# Nanobody designs against a rotifer Apple domain

The starting design was a 118-residue nanobody (VHH), modelled against an Apple domain-containing protein from an unclassified Rotaria, possibly just one domain of it.

Target sequence: MMMLLMVDSEFQYLNLSSQPLATNTVTNIRQCQMMCVIQEQCRTINFHESTNQCELFADTPGNGGVISTRFGTKAMVTIDGTRIPAG

Starting design: QVQLVESGGGLVQAGGSLRLSCAASGSISSILVMGWYRQAPGKERELVAAIFTSDGDTYYADSVKGRFTISRDNAKNTVYLQMNSLKPEDTAVYYCAAKLYGSYRLYWGQGTQVTVSS

Predicted starting complex, target first:
């Protein structure tokens, strides 16, 4: 809804020192999405289906990281929220 | 822009229940997600529960799952947090938050204190 889903995809930082905002275990991708949507800094998630791990990231593909193919992982990226209001 | 007003906080014995309310006004048709955060003294604000306005899907933090229920009324202007089986660890200021379409900014209420005594 607010985020674009990419199946069999994983967001990875180009800078190996960069870390996610958070990593949590959730029951499904909707919960992972919800955690991101309600957090001001979050822009991208990975959801790993085999482990139910949800990773939240402050950056988007093409701005600090890339999307790579990874079976069993889904990535979601915020859409239409790329404009940052002043203040 | 939206204004959020919480109510329903108070002092309660462990094992008791409280129901928090959050009334939204202003540009409410643009609200995409509403939720509850809490902040205990000396701790960072943490997400407790959230609800998508489009389909009513919900999220709960592990620490409250099975005890707290988030809901939204049919008018879509008010969300509730039903808090059952309260524990002293639930003591915090509870904040209502909303995310609107087209902005990454969260709108916050003033907060309502919940104190759970043992």
């Amino acid at each position: 809804m607010m985020m674009l889903l990419m199946v069999d995809s994983e967001f990875q930082y180009l800078n190996l020192s960069s870390q996610p905002l958070a990593t949590n275990t959730v029951t499904n991708i909707r919960q992972c999405q919800m955690m991101c949507v309600i957090q001001e800094q979050c822009r991208t998630i990975n959801f790993h289906e085999s482990t139910n791990q949800c990773e939240l990231f402050a950056d988007t593909p093409g701005n600090g990281g890339v999307i790579s193919t990874r079976f069993g992982t889904k990535a979601m990226v915020t859409i239409d929220g790329t404009r940052i209001p002043a203040g | 822009q939206v204004q959020l007003v919480e109510s329903g906080g108070g002092l309660v014995q462990a094992g008791g229940s409280l129901r928090l309310s959050c009334a939204a006004s202003g540009s409410i048709s643009s609200i995409l997600v509403m939720g509850w955060y809490r902040q205990a003294p000396g701790k960072e604000r943490e997400l407790v529960a959230a609800i998508f306005t489009s389909d009513g899907d919900t999220y709960y933090a592990d620490s409250v799952k099975g005890r707290f229920t988030i809901s939204r009324d049919n008018a879509k202007n008010t969300v509730y947090l039903q808090m059952n089986s309260l524990k002293p660890e639930d003591t915090a200021v509870y904040y209502c938050a909303a995310k609107l379409y087209g902005s990454y900014r969260l709108y916050w209420g003033q907060g309502t204190q919940v104190t759970v005594s043992s």

The nanobody, numbered sequentially along its chain, sat across the target helix running from Arg30 to Ile38. Its Val33, Phe52 and Tyr59 covered the target's Met34, while its framework Tyr37 and Leu47 met the target's Ile38. Binder Asp55 and Asp57 formed salt bridges with target Arg30, and CDR3 reached past the helix to target Glu40 and Arg43.

All structures and outcomes here were computed, with binding predicted from a model's score for the interface and never measured.

## p.Val33Ile and p.Lys99Arg

The design with p.Val33Ile in CDR1 and p.Lys99Arg in CDR3 ranked better and became the parent sequence. Ile33 covered target Met34, Val37 and Ile38 as valine had, and Arg99 kept lysine's hydrogen bond to the target's Val37 backbone. Binder Tyr37 and Ala50 lost some packing, so the contacts did not explain the gain.

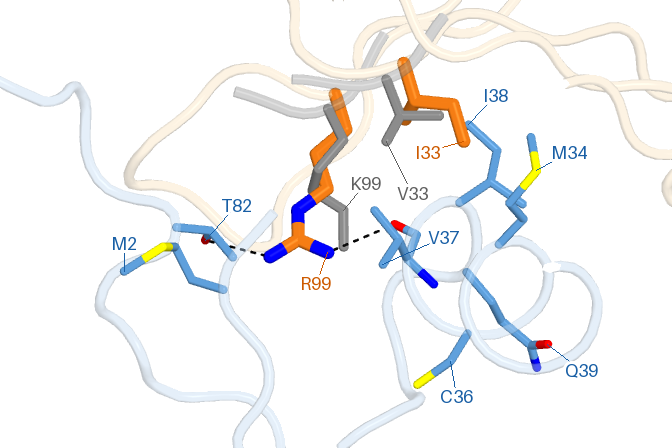
The p.Val33Ile and p.Lys99Arg sites by target Met34, Val37 and Ile38, with old side chains gray, new ones orange and target residues blue. These views use one predicted model apiece and draw its polar contacts as dashes; the discussion ignores those that don't recur across predictions.

## p.Leu32Ile and p.Asp57Ala

Together, p.Leu32Ile and p.Asp57Ala were predicted to be harmless, and the parent sequence stayed. Ile32 rested on target Val37 like leucine. Ala57 gave up a salt bridge to target Arg30, suggesting that this bridge was dispensable.

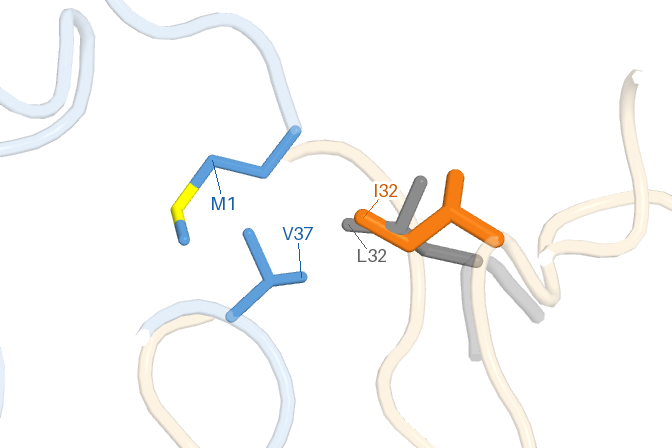
The p.Leu32Ile site by target Met1 and Val37.

## p.Ala50Phe and p.Tyr59Phe

With p.Ala50Phe and p.Tyr59Phe in CDR2, the design was far inferior by the score and had no reliable placement. Ala50 had only grazed target Met34, while Tyr59 had covered Met34 and Met35. A ring at position 50 may have crowded the helix.

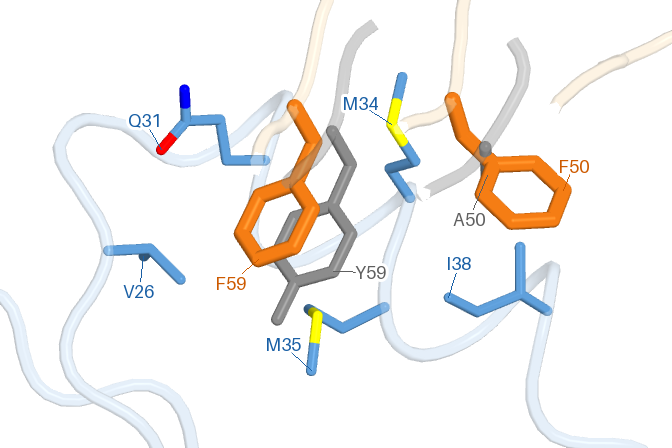
The p.Ala50Phe and p.Tyr59Phe sites by target Met34 and Met35.

## p.Gly35Ala and p.Ala50Asp

The predicted effect of p.Gly35Ala with p.Ala50Asp was strongly negative, leaving the pose uncertain. The original residues had lain just at the edge of target Ile38 and Met34, respectively. Added bulk or a buried charge may have suited that nonpolar surface poorly.

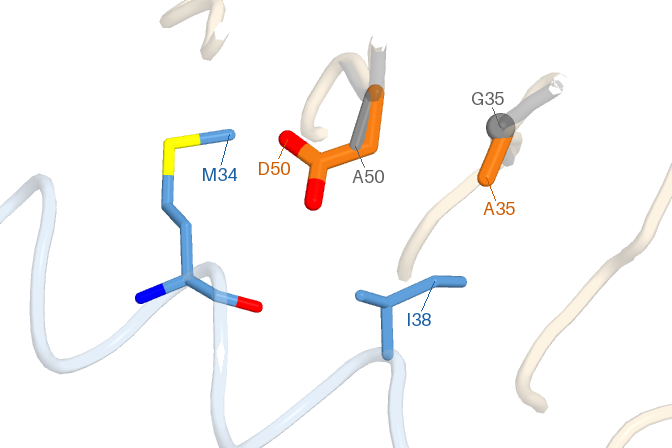
The p.Gly35Ala and p.Ala50Asp replacements, overlaid on the earlier pose, by target Met34 and Ile38.

## p.Asp55Ser and p.Tyr101Phe

Combining p.Asp55Ser with p.Tyr101Phe ranked far worse and gave no dependable complex. Tyr101 had hardly reached target Met1, so losing Asp55's salt bridge to target Arg30 seemed the likelier cause.

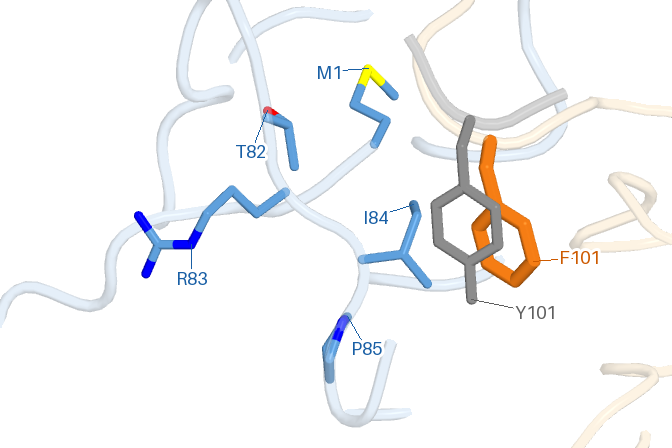
The p.Tyr101Phe site by target Met1 and Ile84.

## p.Arg99Gly and p.Tyr104Lys

The CDR3 pair p.Arg99Gly and p.Tyr104Lys was predicted to be very harmful, and its docking was unresolved. Glycine had no side chain to bond to the target's Val37 backbone. Lysine put a positive charge where the ring had lain against target Arg43, Thr78 and Asp80. Either could have been responsible.

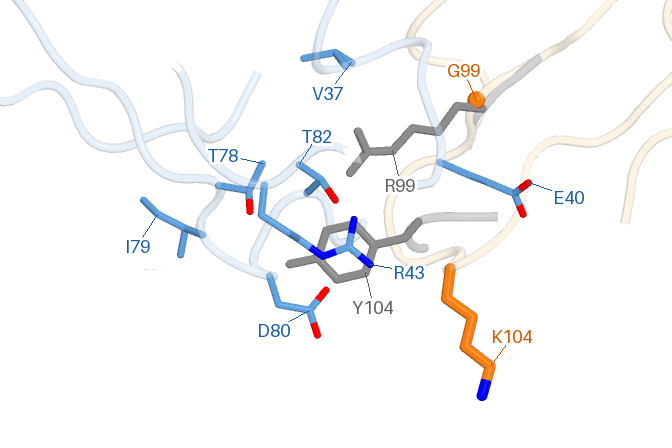
The p.Arg99Gly and p.Tyr104Lys replacements, overlaid on the earlier pose, by target Val37, Arg43 and Asp80.

## p.Asp55Asn and p.Arg105Tyr

A design carrying p.Asp55Asn and p.Arg105Tyr ranked far worse, with no trustworthy pose. Arg105 had only brushed target Glu40. Asparagine resembles aspartate in shape but is neutral, which suggested that the charge facing target Arg30 mattered.

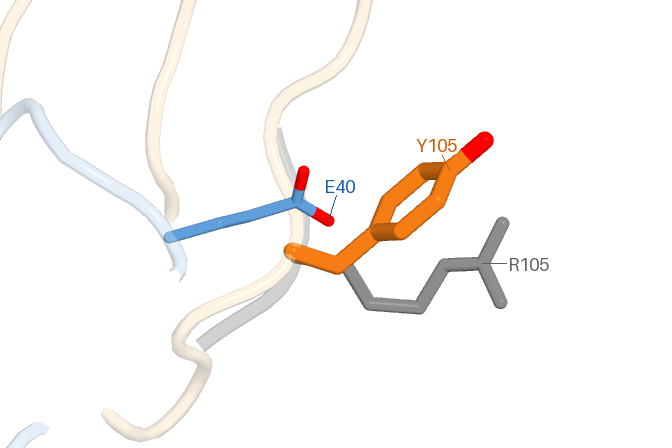
The p.Arg105Tyr replacement, overlaid on the earlier pose, by target Glu40.

## p.Tyr59Phe and p.Tyr101Leu

Pairing p.Tyr59Phe with p.Tyr101Leu left the ranking about level, and neither was kept. Phe59 retained target Met34 and Met35 and added Gln31, while Leu101 found target Ile84. The hydroxyl at 59 thus seemed unnecessary, implicating p.Ala50Phe in the earlier drop.

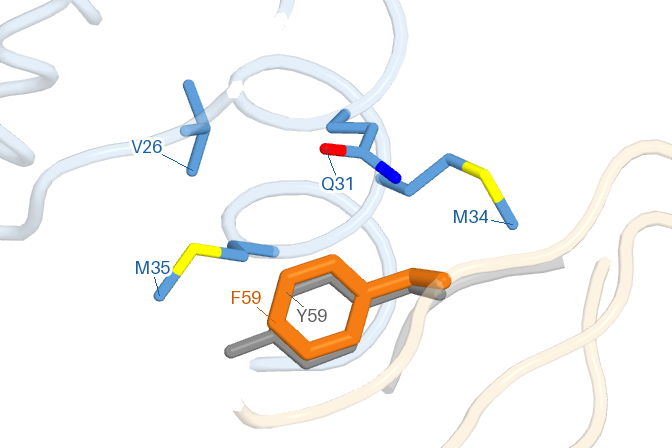
The p.Tyr59Phe site by target Gln31, Met34 and Met35.

## p.Leu32Glu and p.Tyr59Leu

The replacements p.Leu32Glu and p.Tyr59Leu were far inferior by the score, and the binder could not be placed reliably. Glutamate brought charge to a position that had touched the target's nonpolar Val37, while leucine replaced the ring over target Met34 and Met35. This design alone could not separate the two.

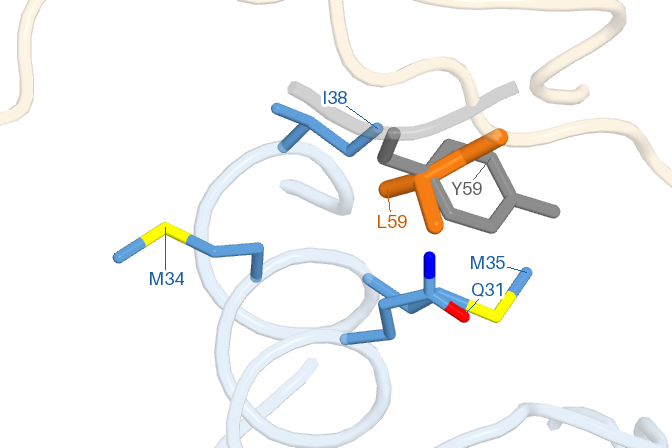
The p.Tyr59Leu site by target Met34 and Met35.

## p.Leu32Phe and p.Thr58Ala

For p.Leu32Phe with p.Thr58Ala, the predicted effect was neutral, so the parent sequence stood. Phe32 kept target Val37 and reached Met2. Binder position 58 lost its backbone hydrogen bond to target Gln31, and Arg99 its packing on Val37, so gains and losses may have cancelled.

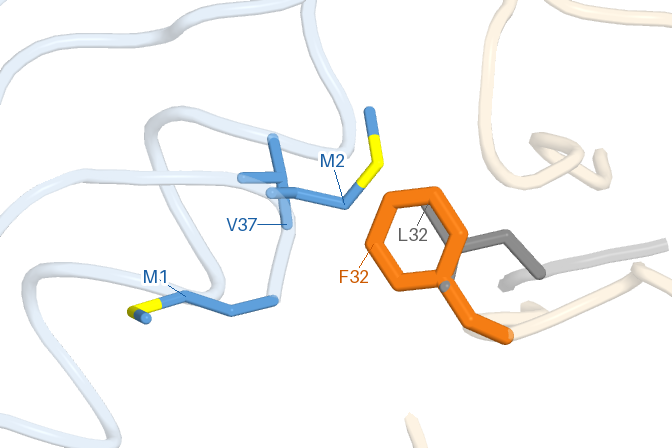
The p.Leu32Phe site by target Met2 and Val37.

## p.Asp55Ser and p.Tyr59Ser

Introducing p.Asp55Ser and p.Tyr59Ser was predicted to be severely harmful, and no clear pose emerged. The serines removed both a charge facing target Arg30 and the bulk covering Met34 and Met35, probably weakening CDR2's hold on the helix.

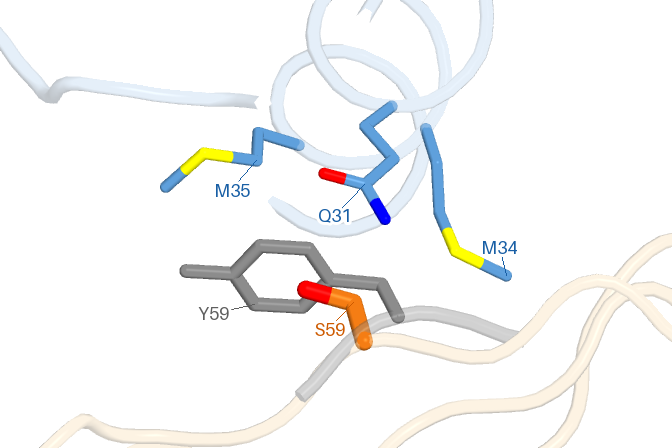
The p.Tyr59Ser site by target Gln31, Met34 and Met35.

## p.Ile33Lys and p.Asp55Asn

With p.Ile33Lys and p.Asp55Asn, the design ranked far worse and lacked a credible placement. Lysine would have carried charge into the nonpolar patch of target Met34, Val37 and Ile38, although the missing salt bridge to Arg30 could equally have explained the fall.

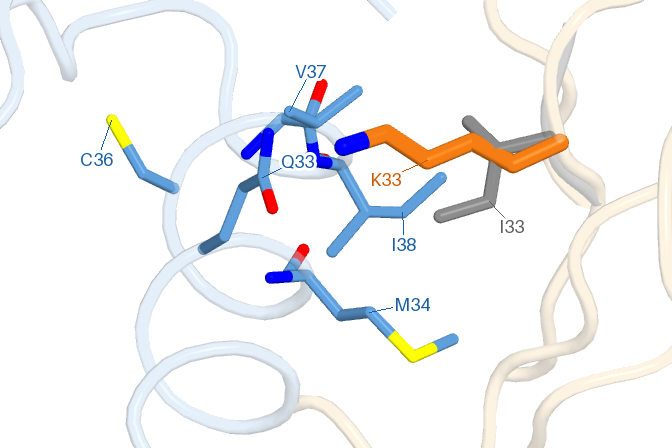
The p.Ile33Lys replacement, overlaid on the earlier pose, by target Met34, Val37 and Ile38.

## p.Leu32Ile and p.Tyr59Leu

The combination of p.Leu32Ile and p.Tyr59Leu was superior by the score and became the parent sequence. Ile32 added target Met1 to Val37, and Leu59 added Gln31 to Met34 and Met35. Binder Tyr37 regained its packing on target Ile38, while Thr58 lost its bond to Gln31. Binder Arg99 bonded to the target's Gln39 backbone, though it neared the like-charged Arg43. Flexible methionines evidently accommodated an aliphatic partner, making p.Leu32Glu the likely cause of the earlier loss.

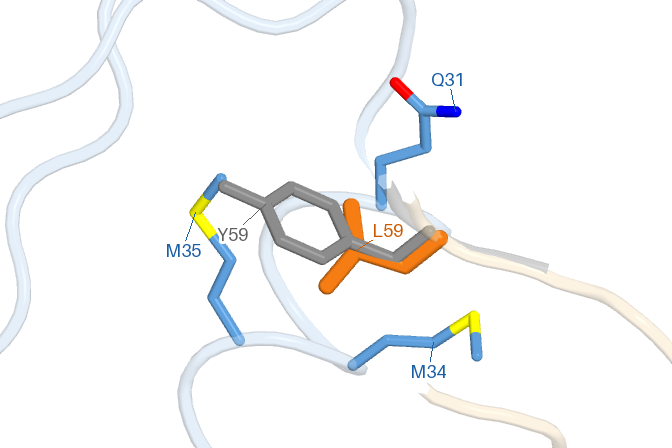
The p.Tyr59Leu site by target Gln31, Met34 and Met35.

## p.Ile32Tyr and p.Arg99Lys

The predicted effect of p.Ile32Tyr with p.Arg99Lys was sharply negative, with the pose in doubt. Both positions had touched target Met1 and Val37, and Arg99 had bonded to the Val37 and Gln39 backbones. Since Phe32 and Lys99 had each been accommodated before, the tyrosine hydroxyl or the combination may have been at fault.

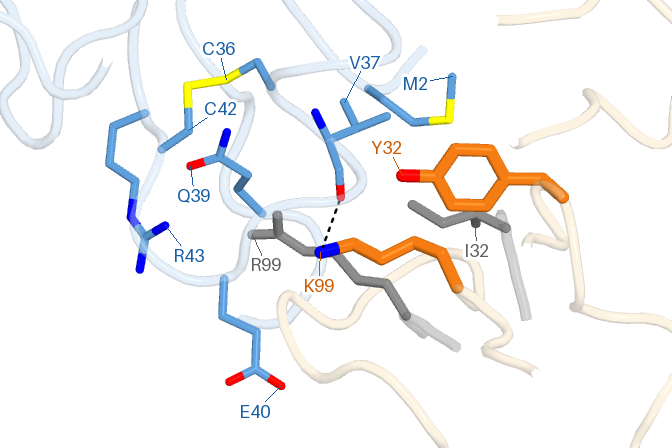
The p.Ile32Tyr and p.Arg99Lys sites by target Met2, Val37 and Gln39.

## p.Asp57Ser and p.Ser103Thr

Together, p.Asp57Ser and p.Ser103Thr were predicted to be helpful, and both entered the parent sequence. Ser57 gave up the salt bridge to target Arg30, but binder Ser54 now hydrogen-bonded to that arginine. Thr103 grazed target Asp80, where serine had made no lasting contact. Binder Leu106 gained a backbone bond to target Glu40 as Arg99 lost its bond to Gln39. The benefit may therefore have been indirect.

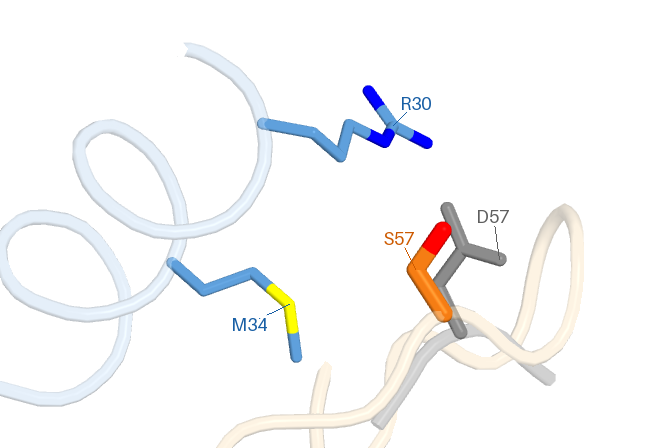
The p.Asp57Ser site by target Arg30 and Met34.

## p.Ser57Arg and p.Tyr104Phe

The design bearing p.Ser57Arg and p.Tyr104Phe was far inferior by the score and had no well-defined pose. Arginine could have repelled the nearby target Arg30. Phenylalanine removed the hydroxyl from a ring lying among target Arg43, Asp80, Thr82 and Ile84, a largely polar setting.

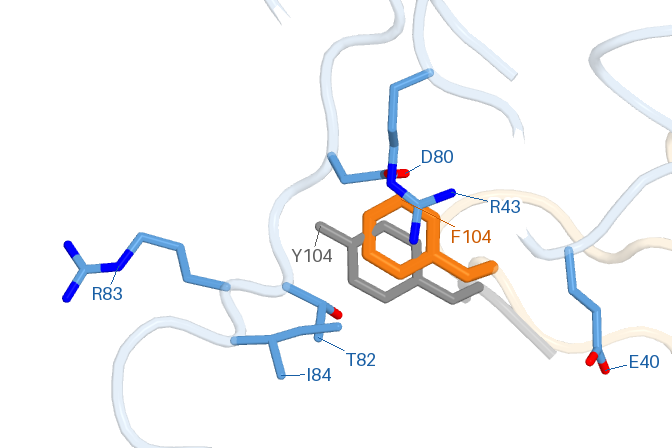
The p.Tyr104Phe replacement, overlaid on the earlier pose, by target Arg43, Asp80 and Ile84.

## p.Thr103Val and p.Leu106Lys

Making p.Thr103Val and p.Leu106Lys ranked worse. Val103 drifted from target Asp80. Lys106 kept its contacts with target Glu40 but traded packing on Ile38 for a hydrogen bond to its backbone. Binder Arg99 and Tyr104 also lost packing on target Val37 and Arg43, respectively, suggesting a looser CDR3.

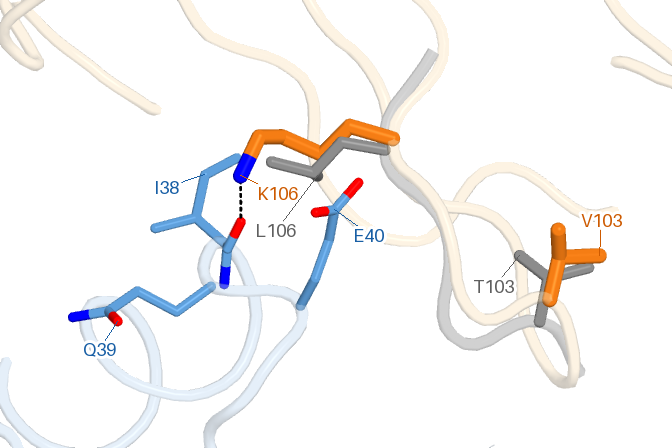
The p.Thr103Val and p.Leu106Lys sites, with target Ile38, Gln39 and Glu40.

## p.Gly35Tyr and p.Phe52Val

The pair p.Gly35Tyr and p.Phe52Val was predicted to be very harmful, and the complex became uncertain. Tyrosine probably lacked room beside target Ile38, and valine was likely too short to replace a ring spanning target Arg30, Gln33, Met34 and Val37.

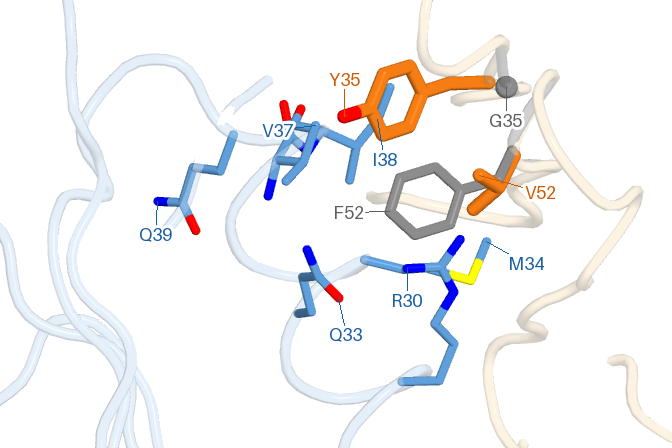
The p.Gly35Tyr and p.Phe52Val replacements, overlaid on the earlier pose, by target Arg30, Met34 and Ile38.

## p.Ile33Gly and p.Leu59Tyr

With p.Ile33Gly and p.Leu59Tyr, the design ranked far worse and found no convincing pose. Tyr59 had fitted against the target's methionines in earlier designs, so the likelier cause was glycine leaving target Met34, Val37 and Ile38 uncovered.

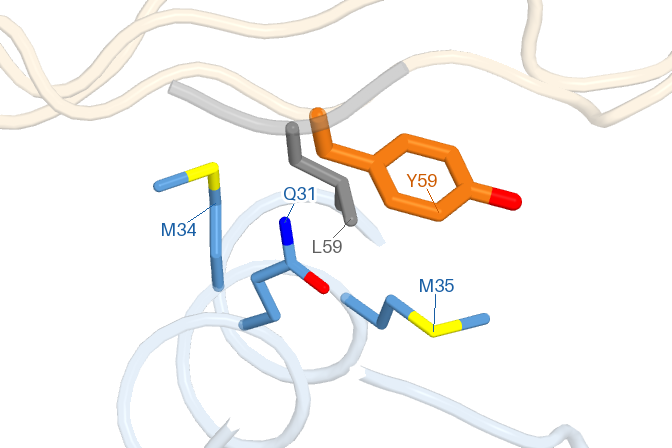
The p.Leu59Tyr site by target Gln31, Met34 and Met35.

## The final design

The best design carried p.Leu32Ile, p.Val33Ile, p.Asp57Ser, p.Tyr59Leu, p.Lys99Arg and p.Ser103Thr. It ranked far better than the start, with moderate confidence in its predicted interface, where binder Arg99 also formed a salt bridge with target Asp80.

Final sequence: QVQLVESGGGLVQAGGSLRLSCAASGSISSIIIMGWYRQAPGKERELVAAIFTSDGSTLYADSVKGRFTISRDNAKNTVYLQMNSLKPEDTAVYYCAARLYGTYRLYWGQGTQVTVSS

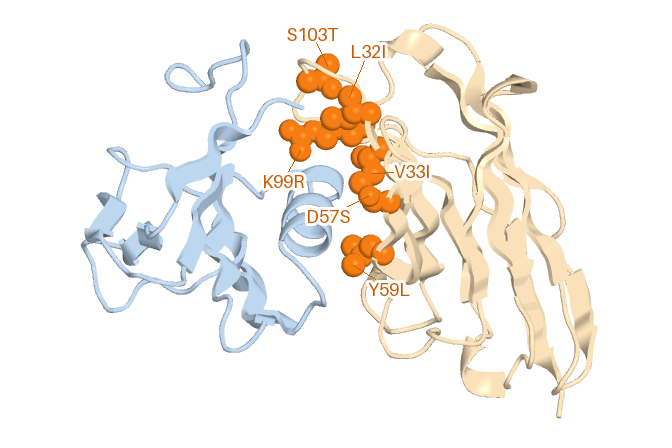
The final complex, target pale blue and binder pale orange, with side chains differing from the start as orange spheres.

## What this target wants from a binder

Because replacements came in pairs, preferences at single positions remained inferences. The predictions favored nonpolar cover over the target's Met34, Met35, Val37 and Ile38, supplied by binder Ile32, Ile33, Phe52, Leu59 and Leu106, with framework Tyr37 and Leu47. Binder positions 35 and 50 appeared to need their small glycine and alanine.

Around that core, the predictions favored binder Asp55 facing target Arg30, since every design without it ranked far worse, whereas a small neutral residue sufficed at 57. In CDR3 they favored Arg99 bonding to the target's Val37 backbone and Tyr104 lying against target Arg43 and Asp80.

They argued against charge at binder positions 32, 33, 50 and 106, a positive residue at 57, added bulk at 35 or 50, and shrinking 33, 52, 59 or 99 until it no longer reached the helix.